Designing a nanobody against the twitching motility protein PilT

The surface covered by this nanobody was a patch of helices and loops on the bacterial twitching motility protein PilT, where hydrophobic side chains lay among charged ones. All structures and binding effects described here were model predictions, and experiments might show otherwise.

Target sequence: MRLLVDSHVLLWWLEGGPGLSPAAFEAMADGANELFLSAASVWELSIKQSVGKLRVDVDLRAHAGEQGFTELPVTGAHASVVRDLPFHHKDPFDRMLVAQARVEGLTLVTADPALRAYDVAILPATG

Starting nanobody: QVQLQESGGGLEQAGDSLRLSCAASGLDFGLYFMGWFRQAPGKEREFVAYISGSGGSTYYTNSVKGRFTISRDNAKNTVYLQMNSLKPEDTAVYYCARALFVFDDDSSWEYAYWGQGTQVTVSS

Folding the sequences together gives this model.
Amino acid sequence: MRLLVDSHVLLWWLEGGPGLSPAAFEAMADGANELFLSAASVWELSIKQSVGKLRVDVDLRAHAGEQGFTELPVTGAHASVVRDLPFHHKDPFDRMLVAQARVEGLTLVTADPALRAYDVAILPATG
Amino acid sequence: QVQLQESGGGLEQAGDSLRLSCAASGLDFGLYFMGWFRQAPGKEREFVAYISGSGGSTYYTNSVKGRFTISRDNAKNTVYLQMNSLKPEDTAVYYCARALFVFDDDSSWEYAYWGQGTQVTVSS
Repeated sequence: MRLLVDSHVLLWWLEGGPGLSPAAFEAMADGANELFLSAASVWELSIKQSVGKLRVDVDLRAHAGEQGFTELPVTGAHASVVRDLPFHHKDPFDRMLVAQARVEGLTLVTADPALRAYDVAILPATG
Repeated sequence: QVQLQESGGGLEQAGDSLRLSCAASGLDFGLYFMGWFRQAPGKEREFVAYISGSGGSTYYTNSVKGRFTISRDNAKNTVYLQMNSLKPEDTAVYYCARALFVFDDDSSWEYAYWGQGTQVTVSS
């Protein structure tokens, strides 16, 4: 599988995986699977750090790279797809992840049940 | 395997002081935020305080500001909660917790590892 994680799933994984469902943890731990971190998620986390809403003492991007994540850039093709997404979810970062998963054929790993309404492959991060 | 063990709870009178300790196992203790939470009988667990891995940043819920002090000793893998001017409303089970990151909204979902808790009882 080619797995695209959202920002919360990334943070849970980097902390050692507690809180992830057994299925999500096993899929992310399986060396046959590829792990992707979107630049959209890096941007989201950077904004939260800059406004004081997220505190973390490690370089999250570097730490994700050490854990085998491939960084996925945001392209104009990805951004264009967001225009045509139904309004099941309003968070612009999550909508970008949905667009990227559709364009790149990725499975989105998320705990947010609202994202299951989209026509993309979803691996639930919880429950 | 990360294990957290609180100690130092007990029965105190209002106005007294008490220091809680939390011993952590595992590697890289200084990378992690440590938090204290409490749960009174019949109530939800509530945030008390957190401290950054280096100790440079702390945050407190309003009801304990000025009375409680969180600190850490990274050489001993230990976090402390100094509780001064205790009130009956501080009666609760106190939990130590560990997180790689924290949000400013005092939520608990960021904390992946939790201790067993220590009882603090404050009589009037």

Residues were numbered sequentially along each chain, not by an antibody scheme. Each mutant carried one or two replacements in the nanobody and was compared with the incumbent, the best design up to that point. The first incumbent was the starting nanobody, which could not be placed on the target with confidence.

Mutant 1. The thing to know about Arg98Ser with Phe101Asn was that the pair weakened the predicted interaction with the target. These replacements removed a positive charge and an aromatic ring from CDR3, the third binding loop. Neither design had a reliable placement, so no particular contact could be blamed.

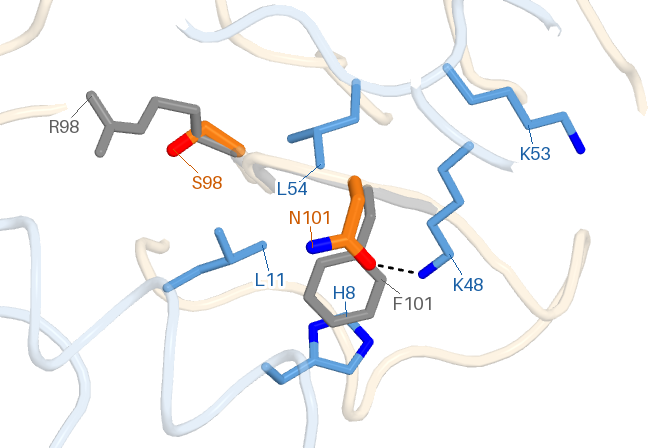
Arg98Ser and Phe101Asn near target His8, Leu11 and Leu54, with the old binder laid onto the new pose, old side chains gray, new ones orange and target residues blue. Here and below, any dashes link polar atoms that lie close in one sampled model; the description keeps to bonds found in a majority of the models.

Mutant 2. Introduced into the incumbent, Val102Phe and Asp104Arg produced a loss in predicted binding. One enlarged a hydrophobic side chain in CDR3, and the other reversed a charge two residues along. The binding position remained uncertain, and the two effects could not be separated.

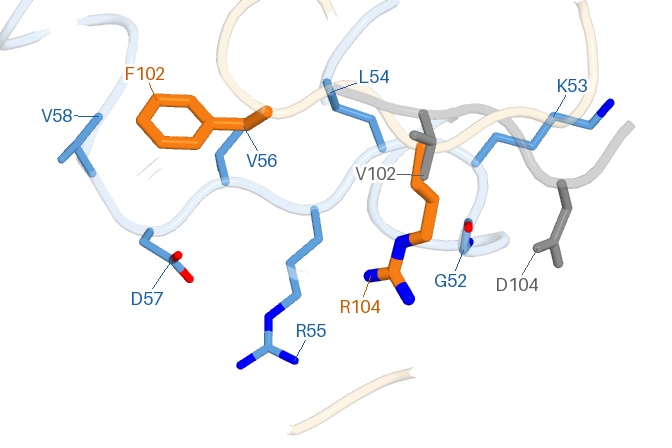
Val102Phe and Asp104Arg beside target Gly52 to Val58, with the old binder laid onto the new pose.

Mutant 3. Gly53Trp in CDR2, together with Ala99Ser in CDR3, probably impaired binding, according to the prediction. Exchanging glycine for tryptophan adds considerable bulk and restricts the backbone, while serine adds only a hydroxyl to alanine. With no dependable model of either complex, crowding was only a possible explanation.

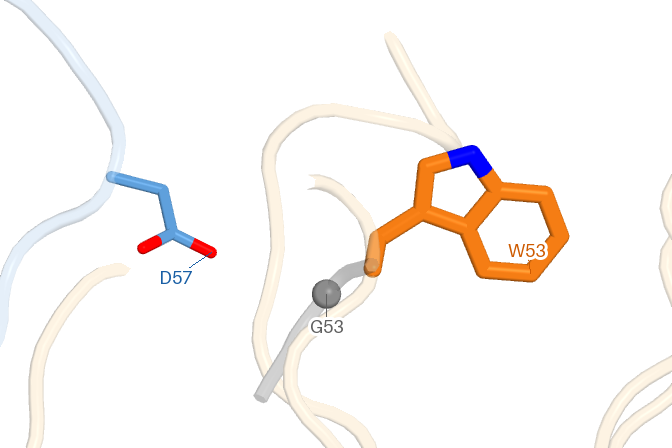
Gly53Trp shown with target Asp57.

Mutant 4. Computationally, the binder carrying Phe33Tyr and Tyr113Gln bound comparably to the incumbent. Where the start had offered no trustworthy contacts, Tyr33 in CDR1 now rested against target Arg55 and Asp57, and Gln113 in CDR3 formed a hydrogen bond to the backbone of target Glu15. Plausible contacts did not by themselves make a better design, and the incumbent stayed.

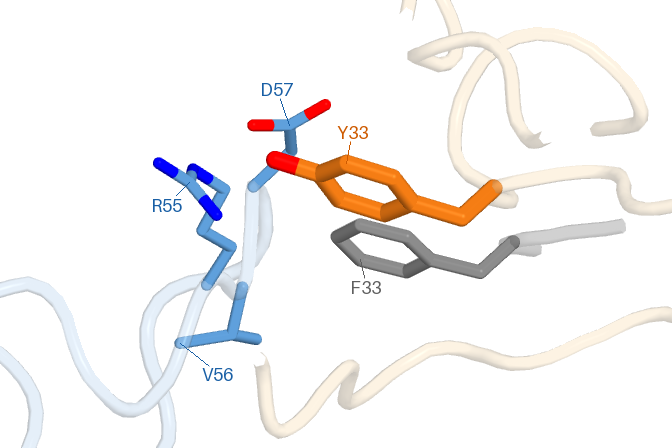
Phe33Tyr shown with target Arg55, Val56 and Asp57.

Mutant 5. For binding to the target, Ser52Gly with Tyr113Ser was predicted to be neutral. Both replacements made the residue smaller. Gly52 in the binder's CDR2 only grazed target Asp57, and Ser113 made no lasting contact. Neither seemed to offer the target much, and neither was retained.

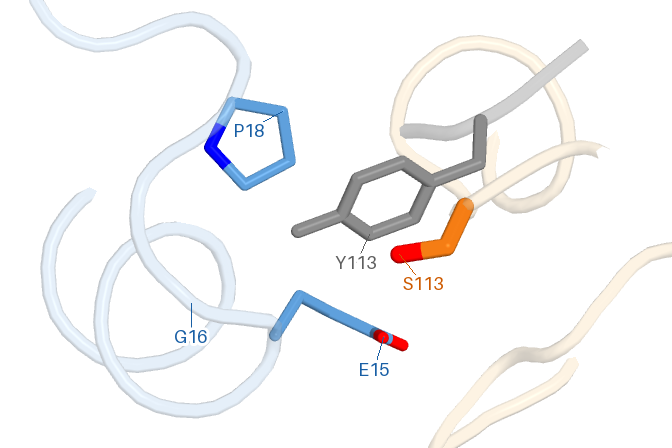
Tyr113Ser shown with target Glu15, Gly16 and Pro18.

Mutant 6. With Trp109Phe, the binder was expected to bind about as tightly as before. This CDR3 replacement kept an aromatic ring but reduced its size and removed a hydrogen-bond donor. The placement was unresolved in both designs, so the result said little about the role of this position.

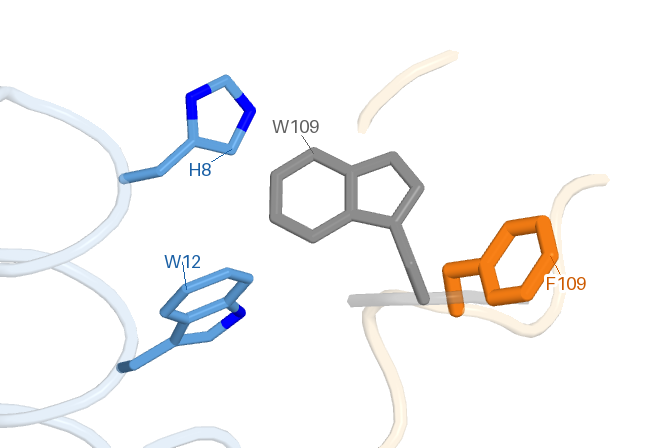
Trp109Phe shown with target His8 and Trp12.

Mutant 7. The point to remember about Phe33Ile with Ala112Leu was that they weakened the modelled interaction. CDR1 exchanged a flat ring for a branched side chain, and CDR3 gained bulk at a previously small residue. No reliable complex emerged to show which change mattered.

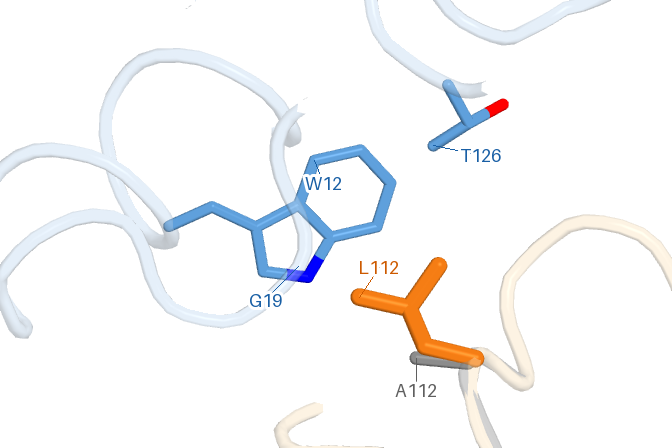
Ala112Leu near target Trp12, Gly19 and Thr126, with the old binder laid onto the new pose.

Mutant 8. Made in the incumbent, Tyr50Ser produced a drop in computed binding. As a lone replacement, it showed that tyrosine was preferred to serine at this CDR2 position. The ring may have supported neighboring loops or met the target, but the models were too uncertain to tell.

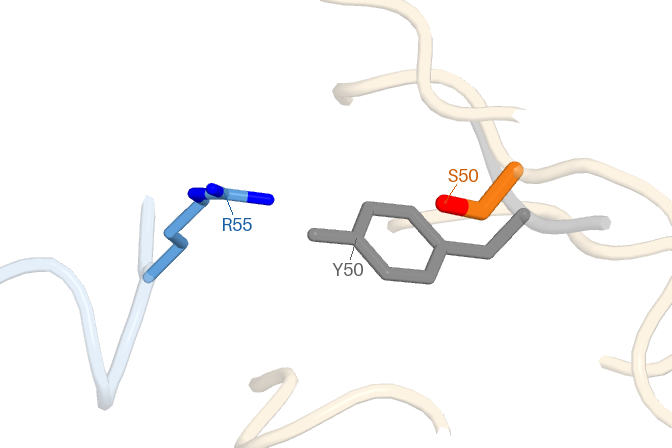
Tyr50Ser shown with target Arg55.

Mutant 9. Phe33Met with Phe101Asn probably impaired binding, as modelled. Two aromatic rings gave way to a flexible side chain in CDR1 and a small polar one in CDR3, and the nanobody again found no settled position. Asn101 had now appeared in two poorer mutants, though always with a second replacement.

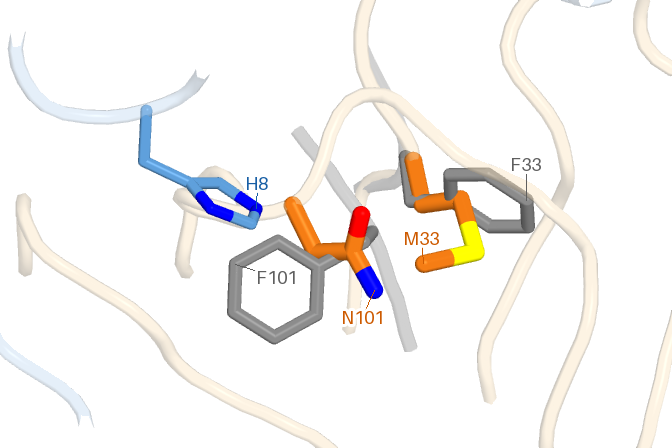
Phe33Met and Phe101Asn with target His8, the old binder laid onto the new pose.

Mutant 10. In the calculations, the binder carrying Arg98Ser and Tyr113Leu bound unfavorably compared with the incumbent. There were no credible contacts to examine before or after. Ser98 was shared with the first mutant, which hinted that Arg98 was useful without establishing it.

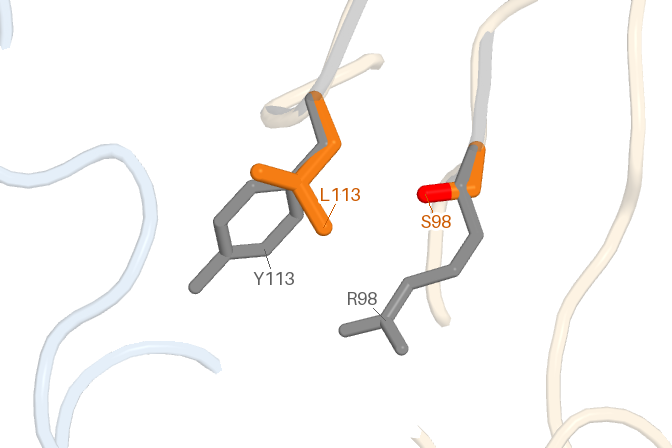
Arg98Ser and Tyr113Leu, with the old binder laid onto the new pose and no target residue close enough to be drawn.

Mutant 11. For predicted binding, Tyr113Arg was beneficial, and this mutant became the incumbent. The nanobody now had a defined position, with Arg113 in CDR3 lightly brushing target Glu15, Gly16 and Pro18. Such slight contacts did not explain the gain. A positive charge near Glu15 may have helped, something the glutamine, serine and leucine tried here could not supply.

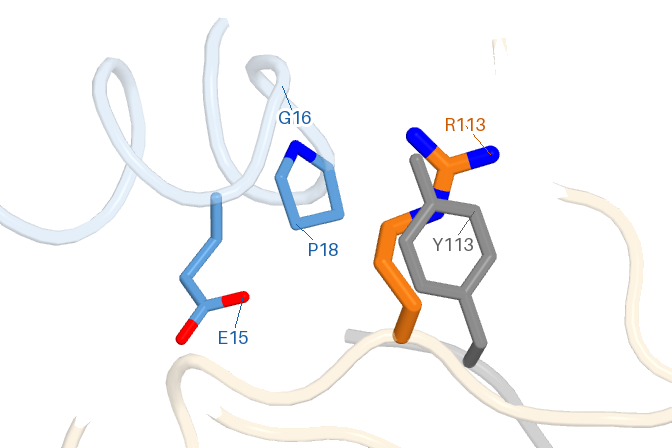
Tyr113Arg shown with target Glu15, Gly16 and Pro18.

Mutant 12. With Arg98Asn and Phe101Trp, the binder was expected to bind far less tightly. In the incumbent, Arg98 formed a salt bridge with target Glu15, and Phe101 lay against a hydrophobic patch of target Leu11, Leu14, Leu54, Val56 and Leu60. The mutant lost that defined placement. Asparagine lacked the charge for the bridge, and tryptophan may have been too large for the patch. Either could have caused the loss.

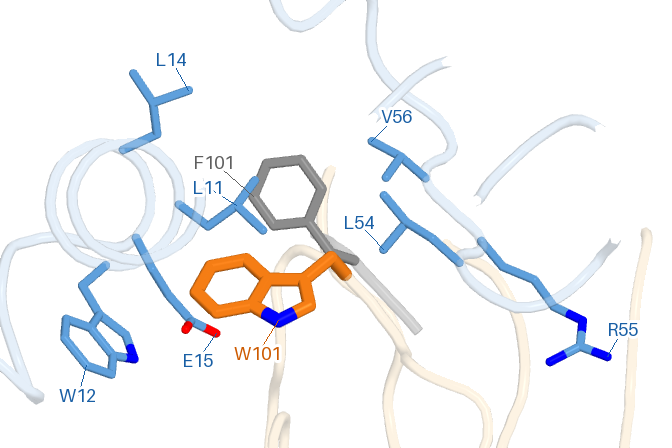
Phe101Trp shown with target Leu11, Trp12, Leu14, Leu54 and Val56.

Mutant 13. What mattered about Asp104His with Tyr111Ser was that these CDR3 replacements weakened the predicted interaction. Asp104 had leaned on target Lys53 and shared a backbone hydrogen bond with it, whereas His104 kept only the packing. Tyr111 had hydrogen-bonded to target His8 and packed against His8, Leu11 and Trp12, whereas Ser111 touched only Pro18. Binder Phe101 also lost contact with target Leu14 and Leu60. A new hydrogen bond from binder Ser57 to target Arg55 apparently could not offset these losses.

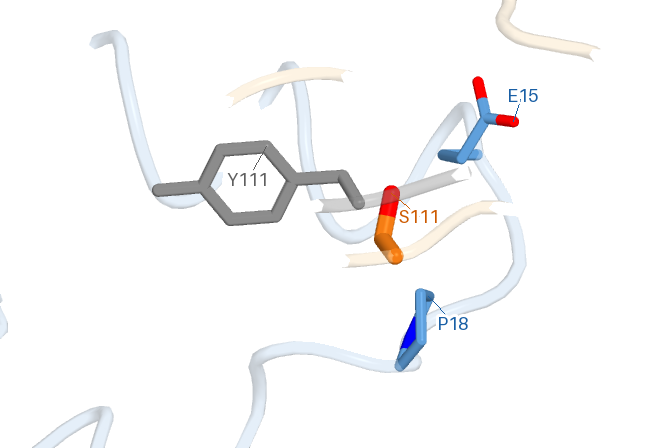
Tyr111Ser near target Glu15 and Pro18, with the old binder laid onto the new pose.

Mutant 14. Introduced into the incumbent, Phe101Tyr and Ala112Gly produced a gain in predicted binding, and both were carried forward. Tyr101 kept the ring's contacts with target Leu11, Leu54 and Val56, but not with Leu14 or Leu60. Ala112 had grazed target Pro18, and Gly112 grazed Glu15 instead. Binder Tyr111 gained target Gly19 while losing its hydrogen bond to His8 and its packing on His8 and Leu11. These contacts did not account for the improvement. Glycine may have let CDR3 settle differently, but neither replacement was tested alone.

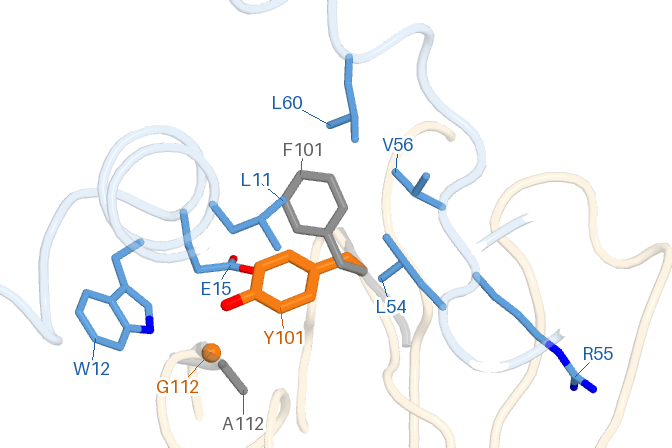
Phe101Tyr and Ala112Gly shown with target Leu11, Glu15, Leu54, Val56 and Leu60.

Mutant 15. Leu31Arg with Asp106Leu probably improved binding, by the model's estimate, and the pair joined the incumbent. Leu31 in CDR1 had packed against target Val58. Arg31 preserved that contact and added a salt bridge to target Glu66, a combination suited to its long carbon chain and charged tip. Position 106 in CDR3 made no persistent target contact with either residue, and binder Phe103 lost its contact with target Leu11. The salt bridge was the most visible explanation, although a contribution from Leu106 could not be excluded.

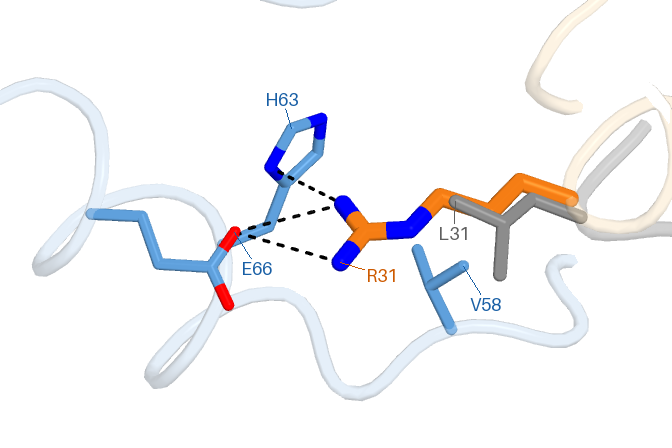
Leu31Arg shown with target Val58, His63 and Glu66.

Mutant 16. Computationally, the binder carrying Tyr101Leu bound very unfavorably compared with the incumbent. Tyr101 had sat against target Leu11, Leu54 and Val56, but with leucine the nanobody could no longer be positioned reliably. Since this was the only replacement, hydrophobicity alone was evidently insufficient. The patch appeared to need the reach or flat face of a six-membered aromatic ring.

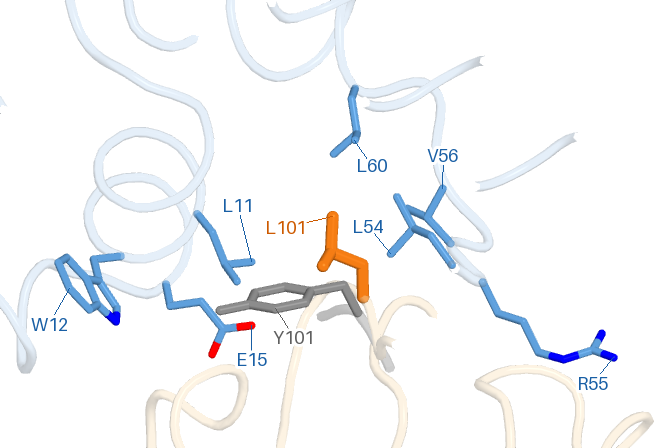
Tyr101Leu shown with target Leu11, Leu54, Val56 and Leu60.

The best design overall was mutant 15, which carried Leu31Arg, Phe101Tyr, Asp106Leu, Ala112Gly and Tyr113Arg. It was predicted to bind far better than the start, and its interface was modelled with confidence.

Final nanobody: QVQLQESGGGLEQAGDSLRLSCAASGLDFGRYFMGWFRQAPGKEREFVAYISGSGGSTYYTNSVKGRFTISRDNAKNTVYLQMNSLKPEDTAVYYCARALYVFDDLSSWEYGRWGQGTQVTVSS

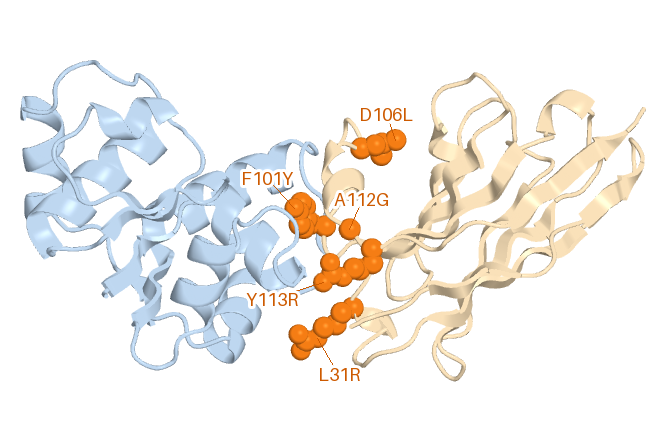
The whole final complex, with the target pale blue, the binder pale orange and side chains that differ from the start as orange spheres.

The predictions favored an interface carried mainly by CDR3, with a hydrophobic center. Binder Tyr101 covered target Leu11, Leu54 and Val56, flanked by Leu100 on target Leu14 and Val58 and by Phe103 on target Leu54. Two other binder rings extended the coverage: Phe33 on target Arg55, Val56 and Asp57, and Tyr111 on target Trp12 and Gly19. Hydrogen bonds from the binder backbone joined Val102 to target Arg55, Asp104 to Lys53, Leu100 to Glu15 and Gly53 to Asp57, suggesting that loop shape mattered too.

Around that center, the predictions favored arginine. Binder Arg98 paired with target Glu15 and Arg31 with target Glu66, while Arg113, the only replacement that helped when made alone, rested on target Pro18.

The clearest things to avoid were leucine at binder position 101, where tyrosine or phenylalanine served, and serine in place of Tyr50. With less certainty, because the replacements came in pairs, the predictions also argued against asparagine or tryptophan at 101, removing the charge of Arg98, giving up the rings at 33 and 111, replacing Asp104, and adding bulk at 53 or 112.